A binder for this site on the probable Fe(2+)-trafficking protein of Buchnera aphidicola subsp. Baizongia pistaciae faces a chemically mixed surface. Loops present aromatic, proline and other nonpolar side chains, while the neighbouring helices mix hydrophobic groups with amides and charges that are costly to bury without a partner.

Target sequence: MNKKNDINRKIFCNFFKKYEEGLTYIPYPGLLGHKIYNEISKLAWNKWILQQTIIINEKKMNMLNKNDQKKIENYMIKFLFKNKQQL

The first parent sequence is a helical minibinder of 76 residues: MSIKEKAKIYIRKRLLLVLIKRGKSKKERERIIKKQAGVFEKKIEKAPDKDVETVIMAAVILFHTPEVMEFFLKNQ

Folding the sequences together gives this model.
Amino acid sequence: MNKKNDINRKIFCNFFKKYEEGLTYIPYPGLLGHKIYNEISKLAWNKWILQQTIIINEKKMNMLNKNDQKKIENYMIKFLFKNKQQL
Amino acid sequence: MSIKEKAKIYIRKRLLLVLIKRGKSKKERERIIKKQAGVFEKKIEKAPDKDVETVIMAAVILFHTPEVMEFFLKNQ
Repeated sequence: MNKKNDINRKIFCNFFKKYEEGLTYIPYPGLLGHKIYNEISKLAWNKWILQQTIIINEKKMNMLNKNDQKKIENYMIKFLFKNKQQL
Repeated sequence: MSIKEKAKIYIRKRLLLVLIKRGKSKKERERIIKKQAGVFEKKIEKAPDKDVETVIMAAVILFHTPEVMEFFLKNQ
């Protein structure tokens, strides 16, 4: 994670469809984490985090359950990359 | 270094980053990491190697959601 902290890092945010401030760290493991880092703004990520909290509480998900983890990941992908409200 | 040791290091670094973003003081971050990361480190040690990533992902998700984390820890 060295040398990736650019305080004025602007990226083209897929969620907002415009340039916004990016994250200063990779927020999620694996290839999807790198995609989020490159394509999702800090503001959009924070919006997802609020939505994730609601989903877990409302559906009473168990984060040690692999199927529940897959469901959350699918919700995340839909929210961040397939947001119909921005088009 | 073993897959389990790498996972524990990753979890601690991950939680540290989240706590810094929340503006927690160094003293409070150390206290929280000891308690919260410790729970997942124990789960990593007990898990078969094939399940270590599942424990990591649970930690990643829960570190972002303090209210859910509190409930999770209470039921462990």

Every structure and effect here comes from a computed prediction of the interface, not from measurement.

## Mutant 1: A58H

A58H enlarges a residue in the binder's third helix that rests against target M63 and L64. This change is expected to weaken the complex greatly, and the parent sequence stays. The mutant cannot be placed reliably on the target, plausibly because a ring does not fit where the methyl group sits.

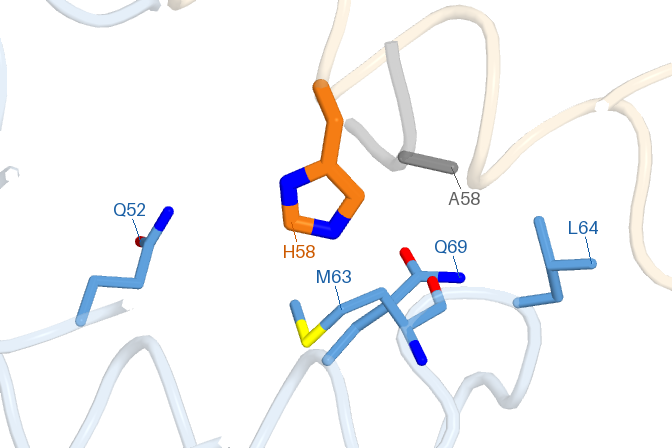
A58H near target Q52, M63, L64 and Q69, with the old side chain in gray, the new one in orange and target residues in blue. Here and below, any dashes link polar atoms that lie close in one sampled model; a bond that most other predictions lack is treated as absent in the text.

## Mutant 2: T54E

T54E changes a third-helix threonine whose backbone hydrogen-bonds to target Q69. Under T54E, the predicted affinity moves sharply downward, so threonine is kept. No dependable binding geometry emerges. Glutamate could make the same backbone bond, which suggests that the trouble lies in the side chain's shape or charge.

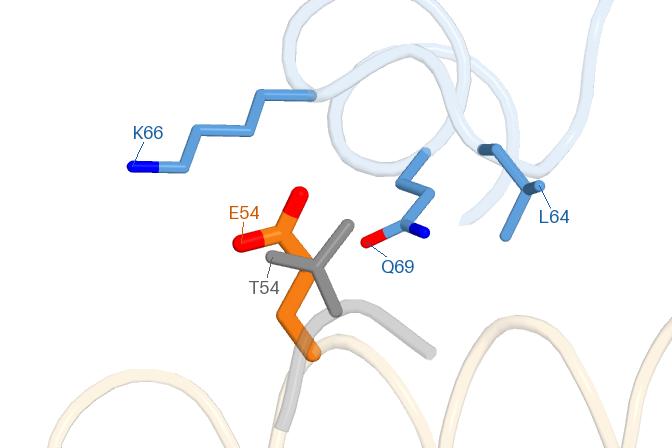
T54E with target L64, K66 and Q69.

## Mutant 3: F72M

F72M replaces a ring in the binder's fourth helix that lies against target L64. In the model, this makes for a far worse binder, and the change is dropped. The mutant's position on the target is uncertain, but flexible methionine may be a poor substitute for a broad, rigid packing surface.

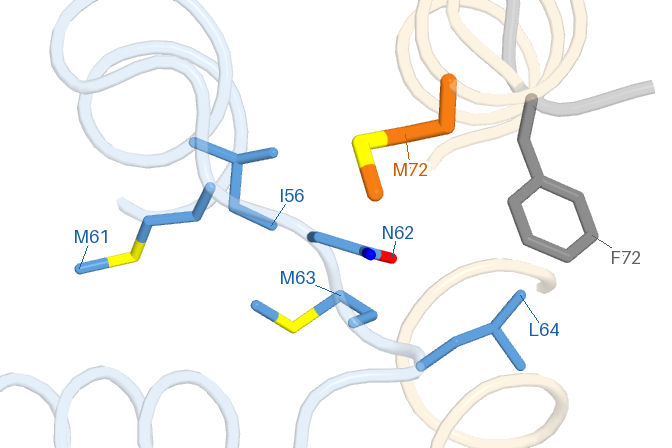
F72M with target I56, M63 and L64.

## Mutant 4: Y10T

Y10T shortens a first-helix residue that only grazes target P29. The computed interaction is essentially unaffected, and the parent sequence retains tyrosine. Threonine finds no lasting contact, while binder R14 gains packing on target Y28 and P29, and binder K21 a hydrogen bond to target Y25. Position 10 appears peripheral.

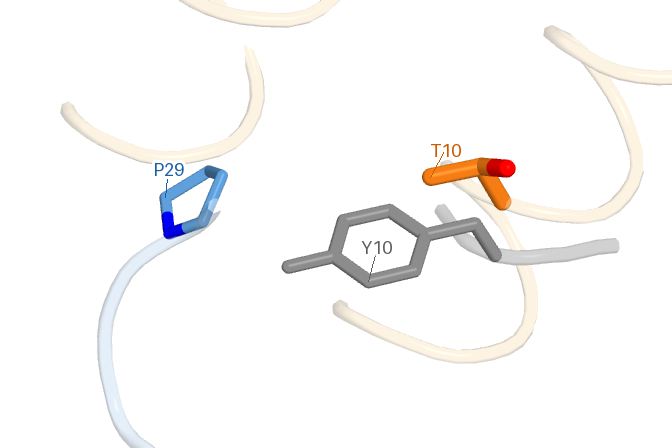
Y10T beside target P29.

## Mutant 5: R14H

R14H replaces a first-helix arginine that hydrogen-bonds to the backbone of target I26 and P27 and leans on P27. On this prediction, R14H would make binding much stronger, and it enters the parent sequence.

Histidine sits against target Y25 and P27, and binder V18 now reaches Y25 too. A compact ring probably suits this tyrosine and proline surface better than a long, charged chain does, letting the helix settle against the loop.

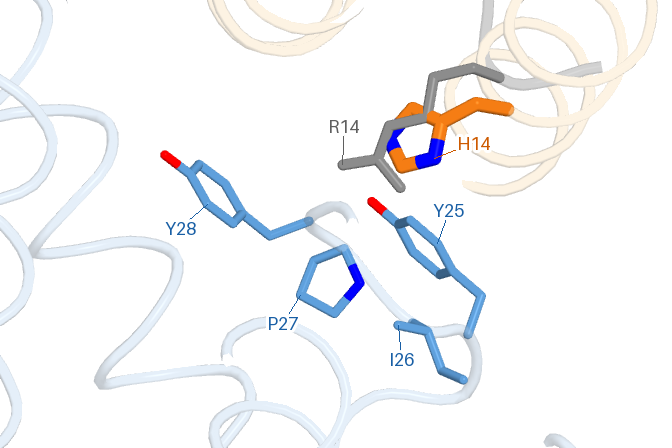
R14H with target Y25, I26, P27 and Y28.

## Mutant 6: M57K

M57K puts a charge in the third helix, where methionine touches target Y28, P29 and Q69. The change is expected to strengthen the complex slightly and is carried forward.

Lysine keeps the contacts with Y28 and Q69 and forms a salt bridge with target E73. Elsewhere, binder D51 pairs with target K66, and binder V60 and I61 meet target Y28. The small gain could come from the charge pairs, the added packing or both.

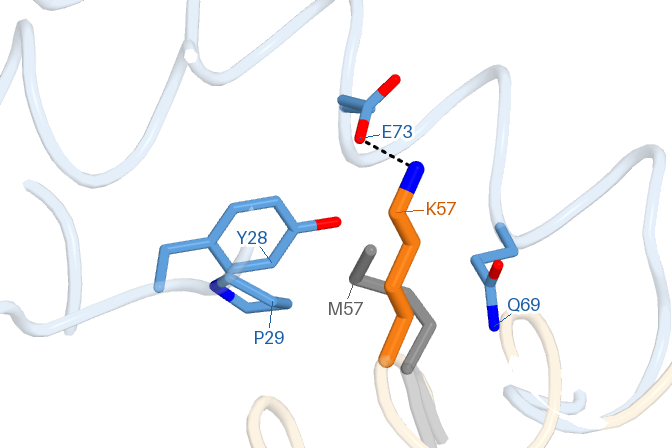
M57K with target Y28, P29, Q69 and E73.

## Mutant 7: K57I

K57I swaps that lysine, with its packing on target Y28 and Q69 and its bridge to E73, for a branched hydrocarbon. Under K57I, the modelled affinity hardly moves, and lysine stays.

Isoleucine touches Y28 and Q69 without the bridge. Binder H14 gains a hydrogen bond to the backbone of target P27, while binder I61 leaves Y28. The salt bridge therefore seems dispensable.

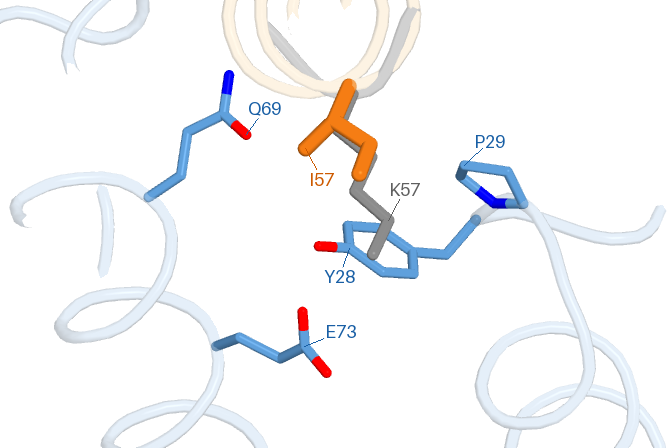
K57I with target Y28, P29, Q69 and E73.

## Mutant 8: T54N and V55M

T54N and V55M alter neighbours in the third helix: T54 bonds through its backbone to target Q69, and V55 just brushes target L64. Together they make for a worse binder in the prediction, and neither is kept.

Binder N54 preserves the backbone bond and touches target K66 and Q69, whereas M55 has no stable partner. Binder I20 meets target M1 and binder K21 pairs with target D6, but binder A58 loses target L64. That lost packing may matter, though neither change can be blamed alone.

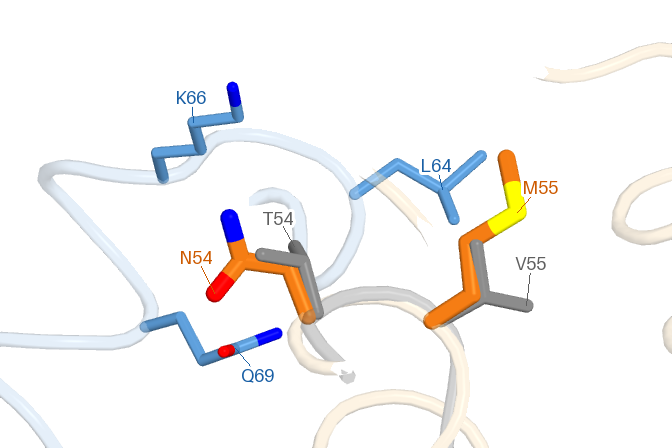
T54N and V55M with target L64, K66 and Q69.

## Mutant 9: T65D

T65D adds a carboxylate to a binder loop, where threonine lightly touches target I49, Q52 and T53. The predicted interaction is about the same, so the parent sequence stands.

Aspartate hydrogen-bonds to target Q52 and to the side chain and backbone of T53. Among other shifts, binder H14 bonds to the backbone of target P27, and the backbone of binder I61 to Q52. The new bonds may only repay the cost of stripping water from the charge.

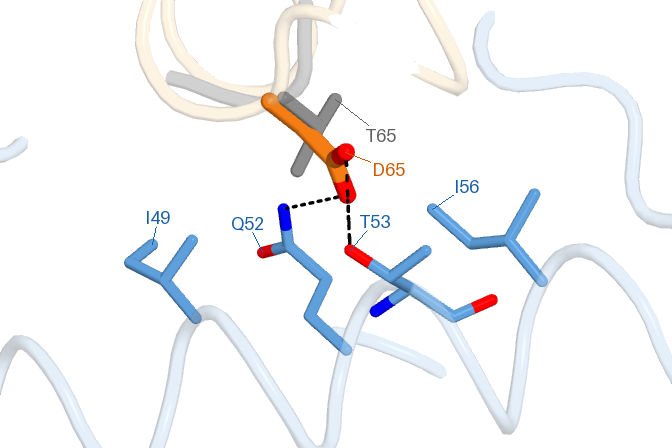
T65D with target I49, Q52, T53 and I56.

## Mutant 10: L62V

L62V trims a third-helix leucine in contact with target M63. On this prediction, binding would be much weaker, and leucine is retained.

Valine still touches M63, as binder F72 now does. However, binder A58 loses target L64, binder K21 loses target Y25, and binder H64 loses its bond to the backbone of target P27. Binder K13 also approaches the like charge of target K3. Valine is shorter and less suited to a helix, so it may shift how the whole binder sits.

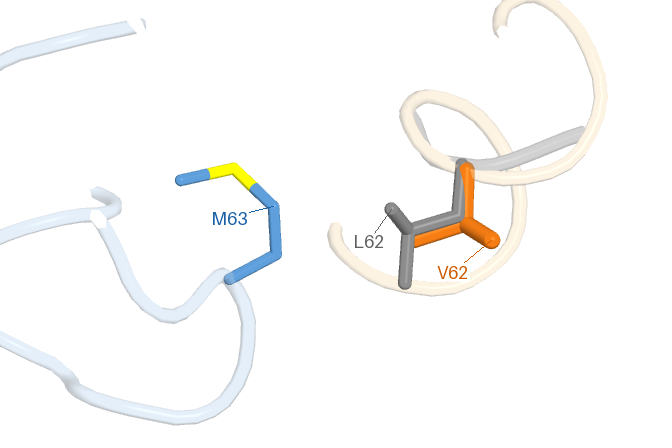
L62V beside target M63.

## Mutant 11: F71K

F71K replaces a fourth-helix phenylalanine that has no consistent contact with the target. It is expected to strengthen the complex a little, and it joins the parent sequence. Lysine hydrogen-bonds to target N57, probably because its long chain can bring a donor to an amide that the ring leaves unused.

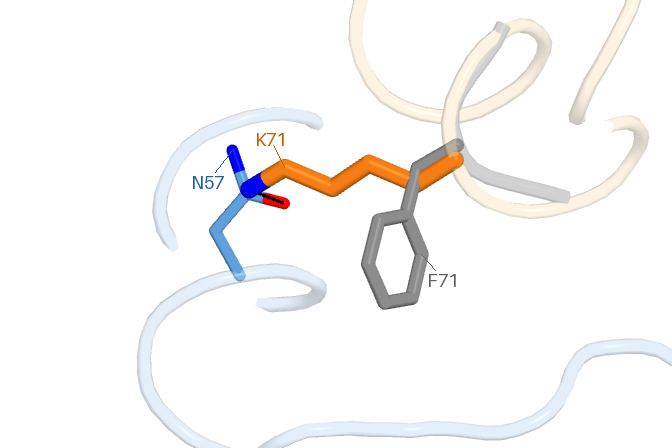
F71K beside target N57.

## Mutant 12: K21D and T65D

K21D reverses the charge of a first-helix residue that hydrogen-bonds to target T24, and T65D revisits the loop threonine, here resting on target Q52 and T53. The computed interaction benefits slightly, and both changes are carried forward.

Binder D21 lies against target Y25 and forms a salt bridge with target K42. Binder D65 touches target I49 and bonds to Q52 and T53, while binder H64 gains packing on target P27 and a bond to W45. Since T65D alone is neutral in an earlier parent sequence, the charge match with K42 is a plausible source of the gain, but K21D is not tested by itself.

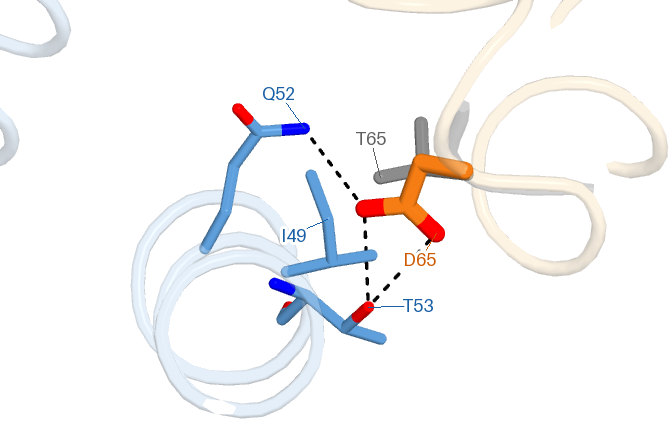
T65D with target I49, Q52 and T53.

## Mutant 13: K57Y and D65L

K57Y and D65L remove two binder charges: K57 touches target Y28 and Q69 and pairs with E73, while D65 touches target I49 and bonds to Q52 and T53. Under these changes, the predicted affinity stays roughly level, and neither is adopted.

Tyrosine rests on target Y28 and P29, and leucine on target I49 and Q52. Binder H14 loses its bond to target P27, and binder V60 and I61 leave Y28. New nonpolar contact may offset the lost bonds, or the two changes may have opposing effects.

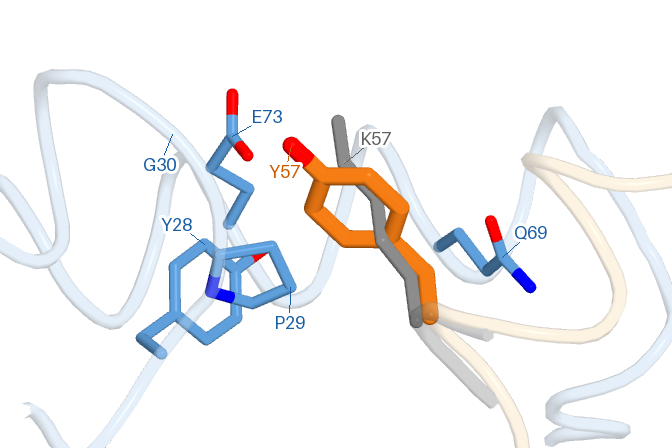
K57Y with target Y28, P29, Q69 and E73.

## Mutant 14: A58Y and E67L

A58Y enlarges the alanine against target M63 and L64, and E67L replaces a fourth-helix glutamate that touches target T53 and hydrogen-bonds to N57. As modelled, the pair makes for a far worse binder and is not kept.

Both new side chains retain the old packing partners, but binder L67 cannot bond to N57. Binder H14 and H64 lose their bonds to target P27 and W45, respectively, and binder D65 loses packing on T53. Crowding at position 58 would agree with A58H, although E67L may contribute.

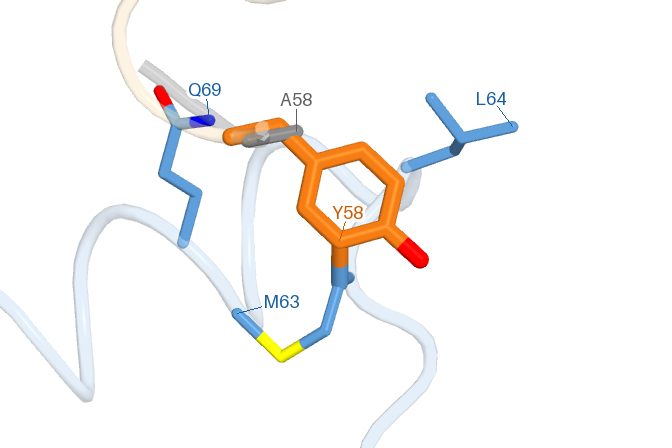
A58Y with target M63, L64 and Q69.

## What the target wants

The best design overall is mutant 12, which carries R14H, K21D, M57K, T65D and F71K. It is predicted to bind far better than the start, with a confidently modelled interface.

Final sequence: MSIKEKAKIYIRKHLLLVLIDRGKSKKERERIIKKQAGVFEKKIEKAPDKDVETVIKAAVILFHDPEVMEKFLKNQ

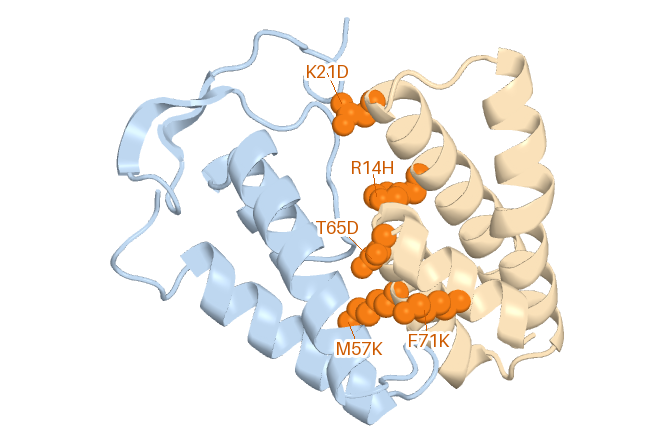
The whole final complex, with the target in pale blue, the binder in pale orange and side chains that differ from the start as orange spheres.

The predictions favor close packing on two target loops. Against target Y25 and P27, they favor a compact histidine at binder position 14, the one large gain, with binder L17, V18 and H64 alongside. Against target M63 and L64, they favor a small alanine at binder position 58, leucine at 62 and an aromatic ring at 72, with threonine nearby at 54.

Polar partners accompany smaller predicted gains: an acid at binder position 21 facing target K42, and lysine at 71 facing target N57. Binder positions 57 and 65 appear to accept charged or nonpolar side chains, and every residue tried at 57 reaches target Y28. The predictions argue against adding bulk at binder position 58, shortening 62, removing the ring at 72 or lengthening 54, and against assuming that extra hydrogen bonds alone will improve a design.